Interviewer: The target is an M23 family metallopeptidase from Mycobacteriales: MTAAALLLSVACLWPVAAHADDSRLRWPVSPRPPVTRGFDAPSPNWNRGHRGVDLAGAPNQPIYAAGPGTVVFAGILAGRPVVSLAHPGGLRTSYEPVQTAVRPGQTVAGGQLLGTLLAGHPGCPVAACLHWGAMWGAAARADYVNPLGLLAETPIRLKPVGG

The starting minibinder is: QDDEEISPSFPGKDEVTNEEILELRESVERELDGYDPEEITDPAERRRYNFLEAIHDLFQNLLDEGPVDAADMVFRAMLQ

A model of the two together, with the target as the first chain:
């Protein structure tokens, strides 16, 4: 009865650990921005939530690649200007609304300019907000994660014992 | 006073419901399932696959935002 639960736990640990080593990110906005809307991706993944974070900014503010990778999309998608990157290890990140300065197929370094921020993101309480998404796996099976947990300055370690 | 729309023909809807977005997402998922992303060597197929991934991500974000006010945008504004 309990053996199946143990097998599932072990499988989950292995993939997560491998991806964490390859997925450390930088802030896509400089200086470090306020978070205007936090991550809230409920289970199951078809429920309403927020599959990324919104970061405060200003129109025309530079937006930077959160890590090295390849541009898999850059353009206007159903009226929304979007940039998406594929990173080593199977992580993808997305940036909207961004007037792109990059092209599909282009290789980028972490911190490289992707484009400039546009106004108009829904629910933004300031002049402009960047919606920043992070997801593992192929789109149909994408596992959206909080990109703040992938930042190099936020290590994935157990807290010290004590009190 | 009504605002004139300058876009070509709309489907006659003001908003797209979450149920409709889920149906569109499922249609995109069916096409994505026809690809093996590790085996794509044709650049046109790669661009199509990448576009489908991006539109799938868009539908996820639209579900988060709630009903959208331009149904034609969702169905017809497919950009590469």
């Amino acid at each position: 009865m309990t053996a199946a639960a143990l097998l599932l736990s072990v499988a989950c640990l292995w993939p997560v650990a491998a991806h964490a080593d390859d997925s450390r990110l930088r802030w896509p906005v400089s200086p470090r921005p306020p978070v205007t809307r936090g991550f809230d991706a409920p289970s199951p993944n078809w429920n309403r939530g927020h599959r990324g974070v919104d970061l405060a900014g200003a129109p025309n503010q530079p937006i930077y690649a959160a890590g090295p990778g390849t541009v898999v999309f850059a353009g206007i998608l159903a009226g929304r200007p979007v940039v998406s990157l594929a990173h080593p290890g199977g992580l993808r990140t997305s940036y909207e609304p961004v007037q792109t300065a990059v092209r599909p197929g282009q290789t980028v370094a972490g911190g490289q300019l992707l484009g400039t921020l546009l106004a108009g993101h829904p629910g933004c309480p300031v002049a402009a907000c960047l919606h920043w998404g992070a997801m593992w796996g192929a789109a149909a099976r994408a596992d959206y994660v909080n990109p703040l947990g992938l930042l190099a300055e936020t290590p994935i370690r157990l807290k010290p014992v004590g009190g | 006073q009504d605002d004139e729309e300058i876009s070509p023909s709309f489907p006659g809807k003001d908003e797209v419901t979450n149920e409709e977005i889920l149906e569109l997402r499922e249609s995109v998922e069916r096409e994505l399932d026809g690809y093996d992303p590790e085996e794509i060597t044709d650049p046109a197929e790669r661009r199509r696959y990448n576009f489908l991934e991006a539109i799938h991500d868009l539908f996820q974000n639209l579900l988060d935002e709630g009903p959208v006010d331009a149904a034609d945008m969702v169905f017809r504004a497919m950009l590469q």

Designer: Every structure and effect here comes from computer prediction, not measurement.

Interviewer: The first mutant pairs L58->F with L79->D. Binder L58 rests against target L77 and R80, while L79 has no stable contact. What happens to the bound state?

Designer: It is predicted to be greatly destabilised, so the parent sequence stays. No reliable binding arrangement emerges, and the added ring and added charge can't be judged separately.

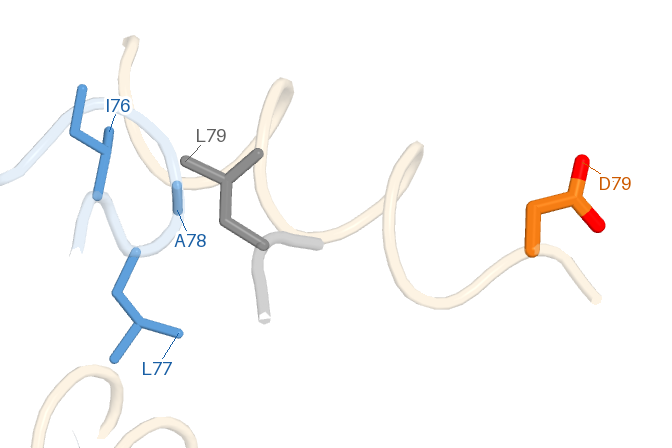
L79->D overlaid near target I76, L77 and A78, with the old side chain gray, the new one orange and target residues blue. Only one of the repeated predictions is pictured each time, with dashes for its possible hydrogen bonds; only those that persist from model to model count as bonds in the text.

Interviewer: Take N18->R with Q60->G. Binder N18 has no lasting contact; Q60 hydrogen-bonds to the backbone of target N45 and leans on Y144. Is the change neutral?

Designer: No, it's predicted to be beneficial, and this becomes the parent sequence. R18 grazes target W46 and R48, G60's backbone bonds to target R51, and binder R25 takes over the N45 bond. Removing the glutamine may let the helix sit closer, though either mutation could be responsible.

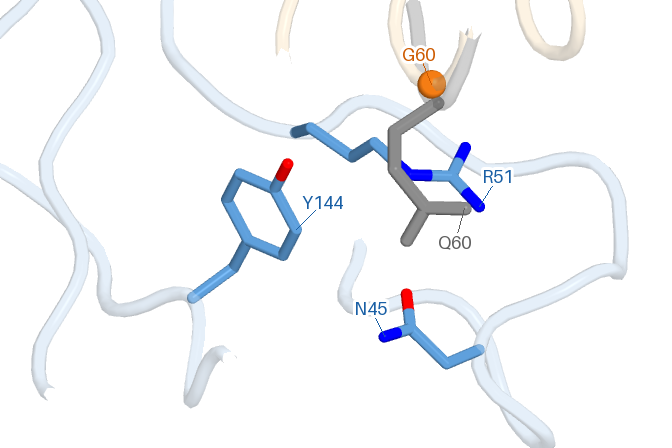
Q60->G with target N45, R51 and Y144.

Interviewer: M78->L replaces a loop residue with no consistent contact. Does the binder attach better?

Designer: Yes, the prediction is that it does, so the parent sequence gains L78. It nestles against target A74 and P104 and pairs backbones with A74, while binder V74 and R76 pair with target A78 and I76. The less flexible leucine probably helps settle this segment along the target's strand.

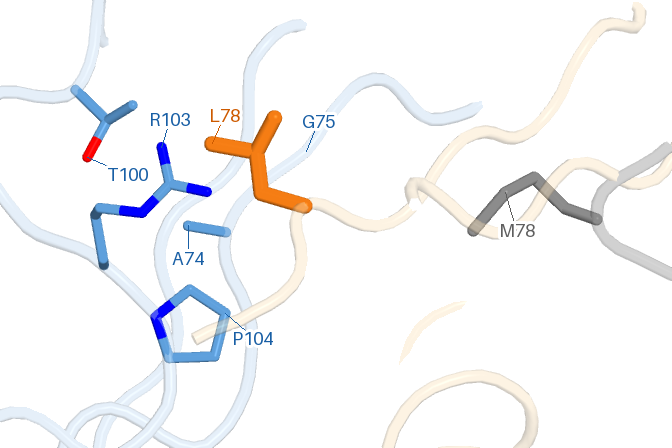
M78->L overlaid among target A74, G75, T100, R103 and P104.

Interviewer: Binder G66 only brushes target R48. Would G66->N bind better or worse than the parent sequence?

Designer: Far worse in the model, so glycine stays. N66 finds no stable partner, and binder R18 and R25 lose their bonds to the backbone of target W46 and N45. The turn after the second helix may need glycine's flexibility.

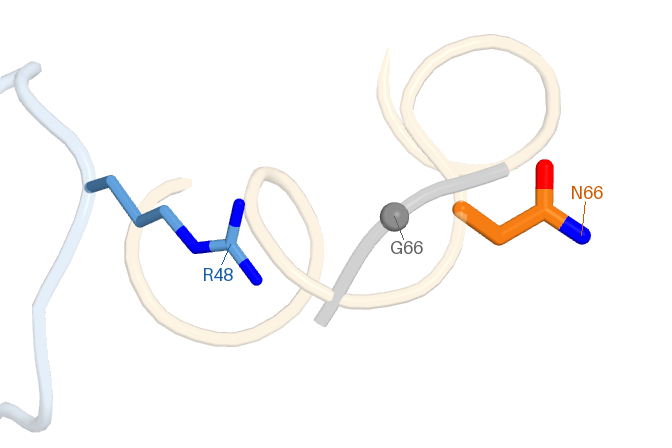
G66->N beside target R48.

Interviewer: Consider L58->Q with L79->P. Binder L58 lies against target L77, and L79's backbone bonds to target R103. Would dropping this mutant mean missing a better binder?

Designer: Yes, it's predicted to bind better, and both mutations join the parent sequence. Q58 keeps the packing and adds hydrogen bonds to target E96 and the L77 backbone, suggesting that this partly polar site suits an amide. P79 retains the R103 bond and may stiffen the loop. Their shares of the gain are unknown.

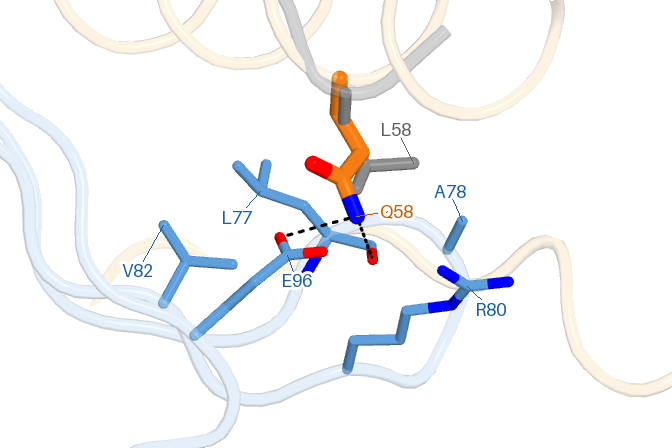
L58->Q with target L77, A78, R80, V82 and E96.

Interviewer: Binder L22 contacts target W46, and L78 sits against target A74 and P104. How do L22->I and L78->V affect the bound state?

Designer: The model strongly destabilises it, and both leucines stay. The binder shifts, I22 loses W46, and V78 meets target R157 and K159 instead. Side chains that branch next to the backbone may fit one or both sites poorly.

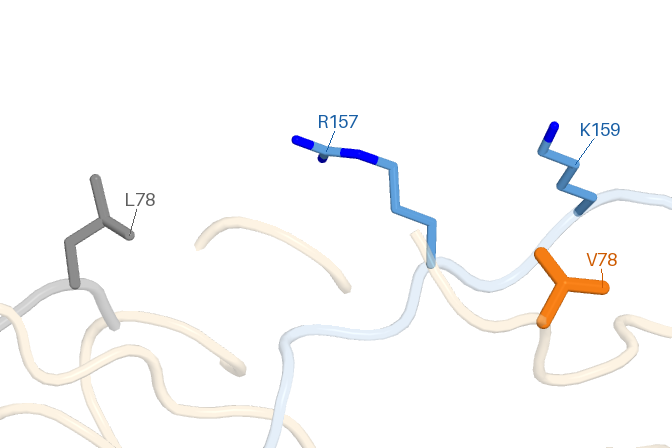
L78->V overlaid with target R157 and K159.

Interviewer: Binder D57 forms a salt bridge with target R92. D64 forms one with target R51 and hydrogen-bonds along that loop. Is D57->Y with D64->Q neutral?

Designer: No, it's predicted to be detrimental, and neither is kept. Y57 reaches target S94, H131, M135 and Y144, and Q64 still touches target G49 and H50. Both salt bridges disappear, however, and the new contacts apparently don't compensate.

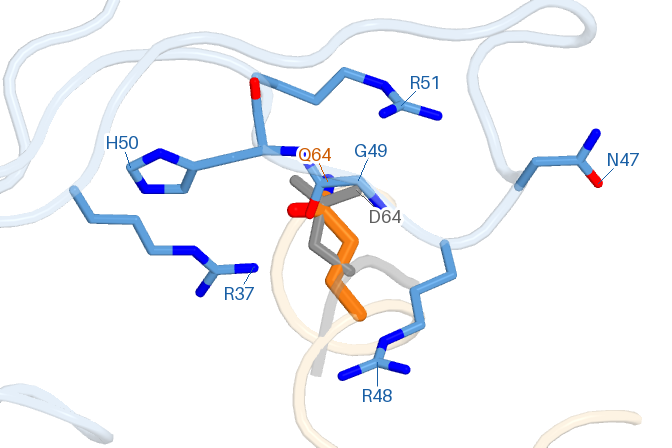
D64->Q with target R37, N47, R48, G49, H50 and R51.

Interviewer: Binder L63 also leans on target W46. Does L63->I improve attachment?

Designer: No, predicted attachment is much poorer, with no dependable placement, so leucine remains. The two side chains have the same atoms, which suggests that shape against the tryptophan, or leucine's greater preference for helices, matters here.

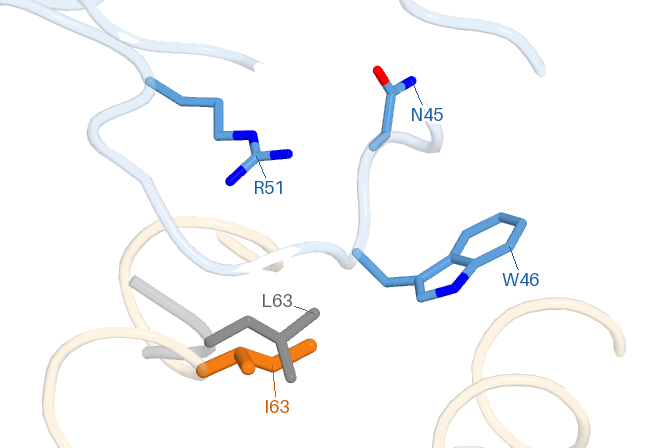
L63->I near target N45, W46 and R51.

Interviewer: Binder N50 touches target V72, and F75 covers target L77 and A78. Is N50->Y with F75->I better or worse?

Designer: Much worse, by prediction, so the parent sequence stands. Y50 still meets V72, while I75 keeps only L77. Reduced coverage of that hydrophobic patch could explain it, though the tyrosine may contribute.

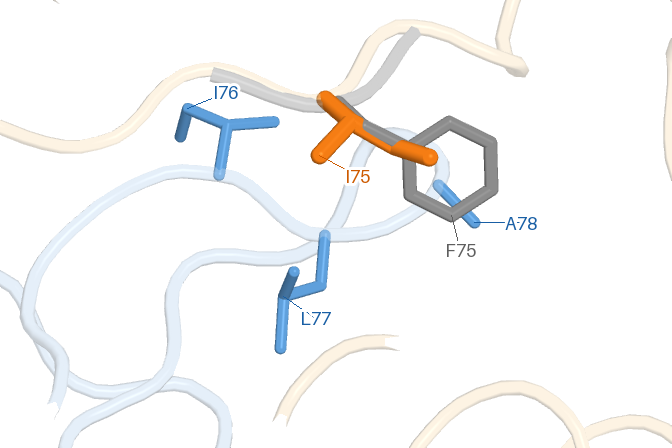
F75->I with target I76, L77 and A78.

Interviewer: Now F75->E with R76->V. Besides F75's packing, binder R76 pairs backbones with target I76. Would skipping this mutant cost us a better binder?

Designer: No, computed binding declines sharply, and it's set aside. E75 has no settled contact, V76 only skims the strand, and binder Q58 and V74 lose bonds to the target's backbone. A charge on this greasy patch plausibly loosens the whole segment, but valine's part isn't isolated.

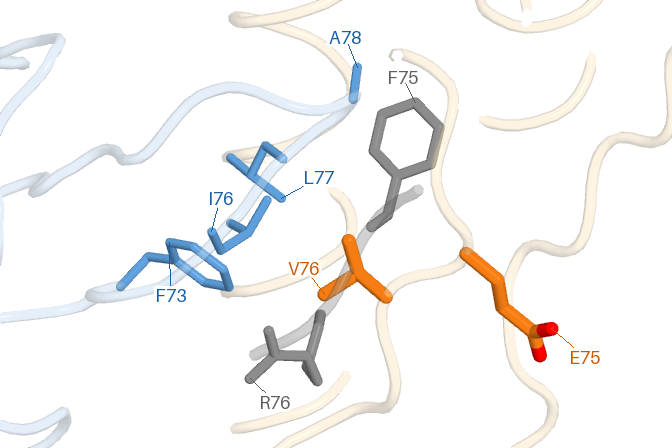
R76->V and F75->E with target F73, I76, L77 and A78.

Interviewer: Binder R25 hydrogen-bonds to target N45 and Y144, close to the likewise positive R51. Binder A77 touches target F73. What do R25->L and A77->G do to the bound state?

Designer: They are predicted to destabilise it and aren't carried forward. L25 gains target W46 but can't make arginine's hydrogen bonds, while G77 hardly reaches F73. Those losses seem to outweigh any relief of charge repulsion.

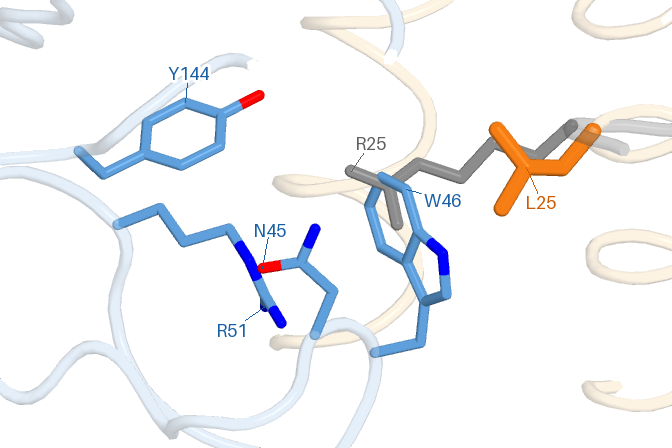
R25->L with target N45, W46, R51 and Y144.

Interviewer: D57->H with F75->A changes the binder residues facing target R92 and the L77 patch. Is that neutral?

Designer: No, it's highly detrimental in the model, so both originals stay. H57 lies against target M135 and Y144, but both it and binder E53 lack a salt bridge to R92, and A75 scarcely meets the patch. This fits a need for an acid at 57 and a ring at 75, though neither is changed alone.

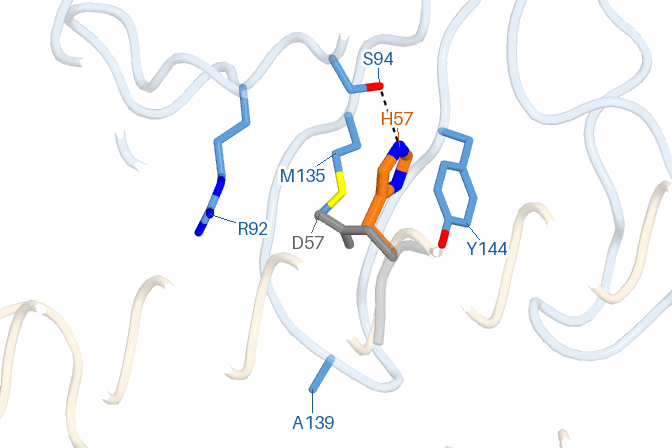
D57->H with target R92, S94, M135, A139 and Y144.

Interviewer: Binder L22 sits on target W46, and L62 lightly contacts target A78 and R80. Does the binder attach better after L22->F and L62->E?

Designer: No, it's expected to attach far less well, leaving the parent sequence unchanged. It binds in another orientation, with F22 at target R92 and A138 and E62 without a regular partner. As with isoleucine, position 22 leaves W46, perhaps reflecting a preference for leucine's shape, although the glutamate could also be responsible.

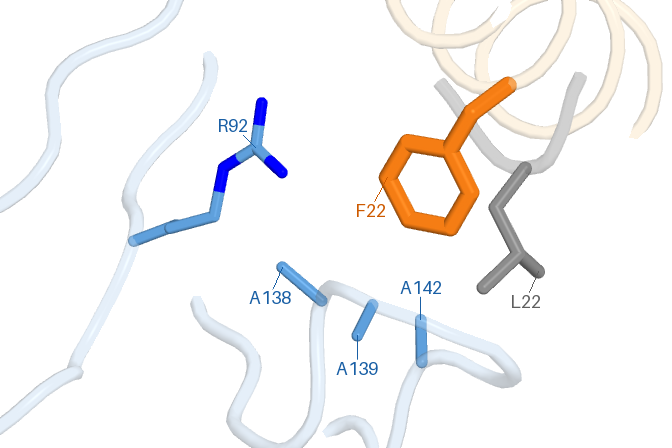
L22->F overlaid with target R92, A138, A139 and A142.

Interviewer: Binder E29 rests on target A140. Would E29->A bind better or worse?

Designer: Neither; predicted binding is about the same, and the parent sequence keeps E29. Alanine only grazes A140, so this contact probably contributes little.

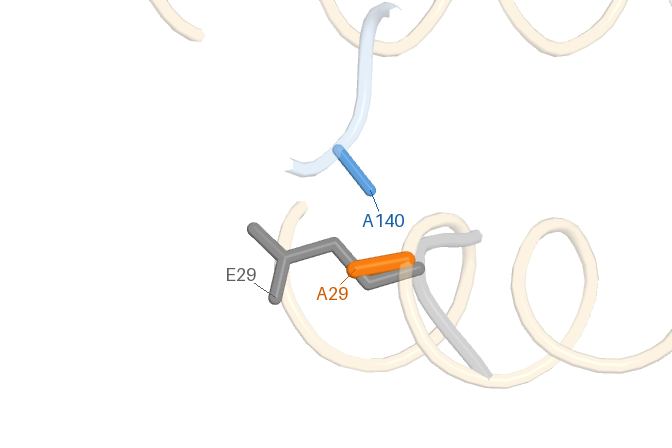
E29->A beside target A140.

Interviewer: Take R18->D with D33->N. Binder R18 bonds to the backbone of target W46, near the positive R48, and D33 just brushes target A140. Would omitting this mutant lose a better binder?

Designer: No, modelled binding falls steeply, with no trustworthy arrangement, so it's discarded. An acid might seem to suit R48, but aspartate is short and can't donate arginine's hydrogen bond. That may matter more, though N33's role is unresolved.

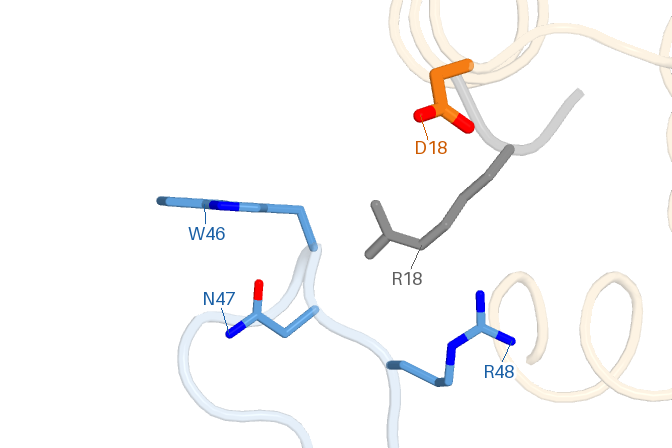
R18->D overlaid near target W46, N47 and R48.

Interviewer: Binder S7 makes no persistent contact. How does S7->R affect the bound state?

Designer: It's heavily destabilised in the prediction, so serine stays. R7 has no steady partner either, yet the binder shifts and R25 loses a bond to target N45. The contacts don't explain why.

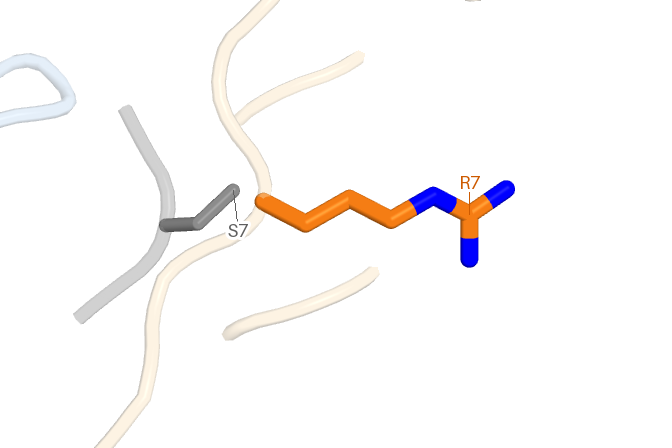
S7->R overlaid, with no target residue near enough to draw.

Interviewer: Binder G60's backbone bonds to target R51, and Q80 touches target P104. Is G60->Q with Q80->L neutral?

Designer: No, it's predicted to be severely detrimental, with no convincing placement, and isn't kept. Glutamine may crowd the R51 loop, but the starting design accommodates it, so the later mutations or L80 probably matter too.

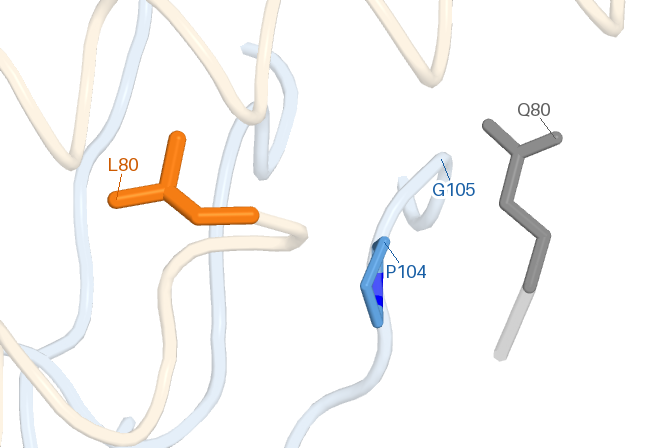
Q80->L overlaid with target P104 and G105.

Interviewer: Which design comes out best overall?

Designer: The one carrying N18->R, L58->Q, Q60->G, M78->L and L79->P, which has a confidently modelled interface and is predicted to bind far better than the start: QDDEEISPSFPGKDEVTREEILELRESVERELDGYDPEEITDPAERRRYNFLEAIHDQFGNLLDEGPVDAADMVFRALPQ

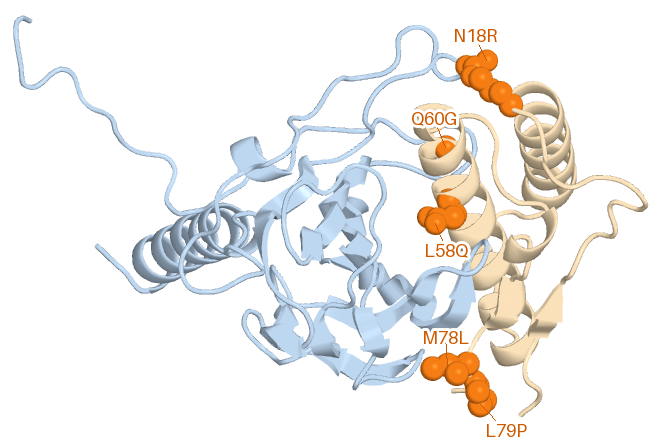
The final complex, with the target pale blue, the binder pale orange and side chains that differ from the start as orange spheres.

Interviewer: What does this target want from a binder?

Designer: The predictions favor acids at binder 53 and 57 facing target R92, and at 64 facing target R51. Around target N45 and W46, they favor arginines at 18 and 25 for hydrogen bonding and leucines at 22 and 63 for packing. Glutamine at 58 links target L77 and E96, with glycines preferred at 60 and 66. Along the target's A74 to A78 stretch, they favor backbone pairing supported by binder F75, L78 and P79, while binder 29 tolerates alanine.

They disfavor trading salt bridges for bulk, shrinking or charging position 75, swapping interface leucines for isoleucine or valine, and putting arginine at 7. Many of these preferences rest on paired mutations; those at 7, 63, 66 and 78 have the most direct support.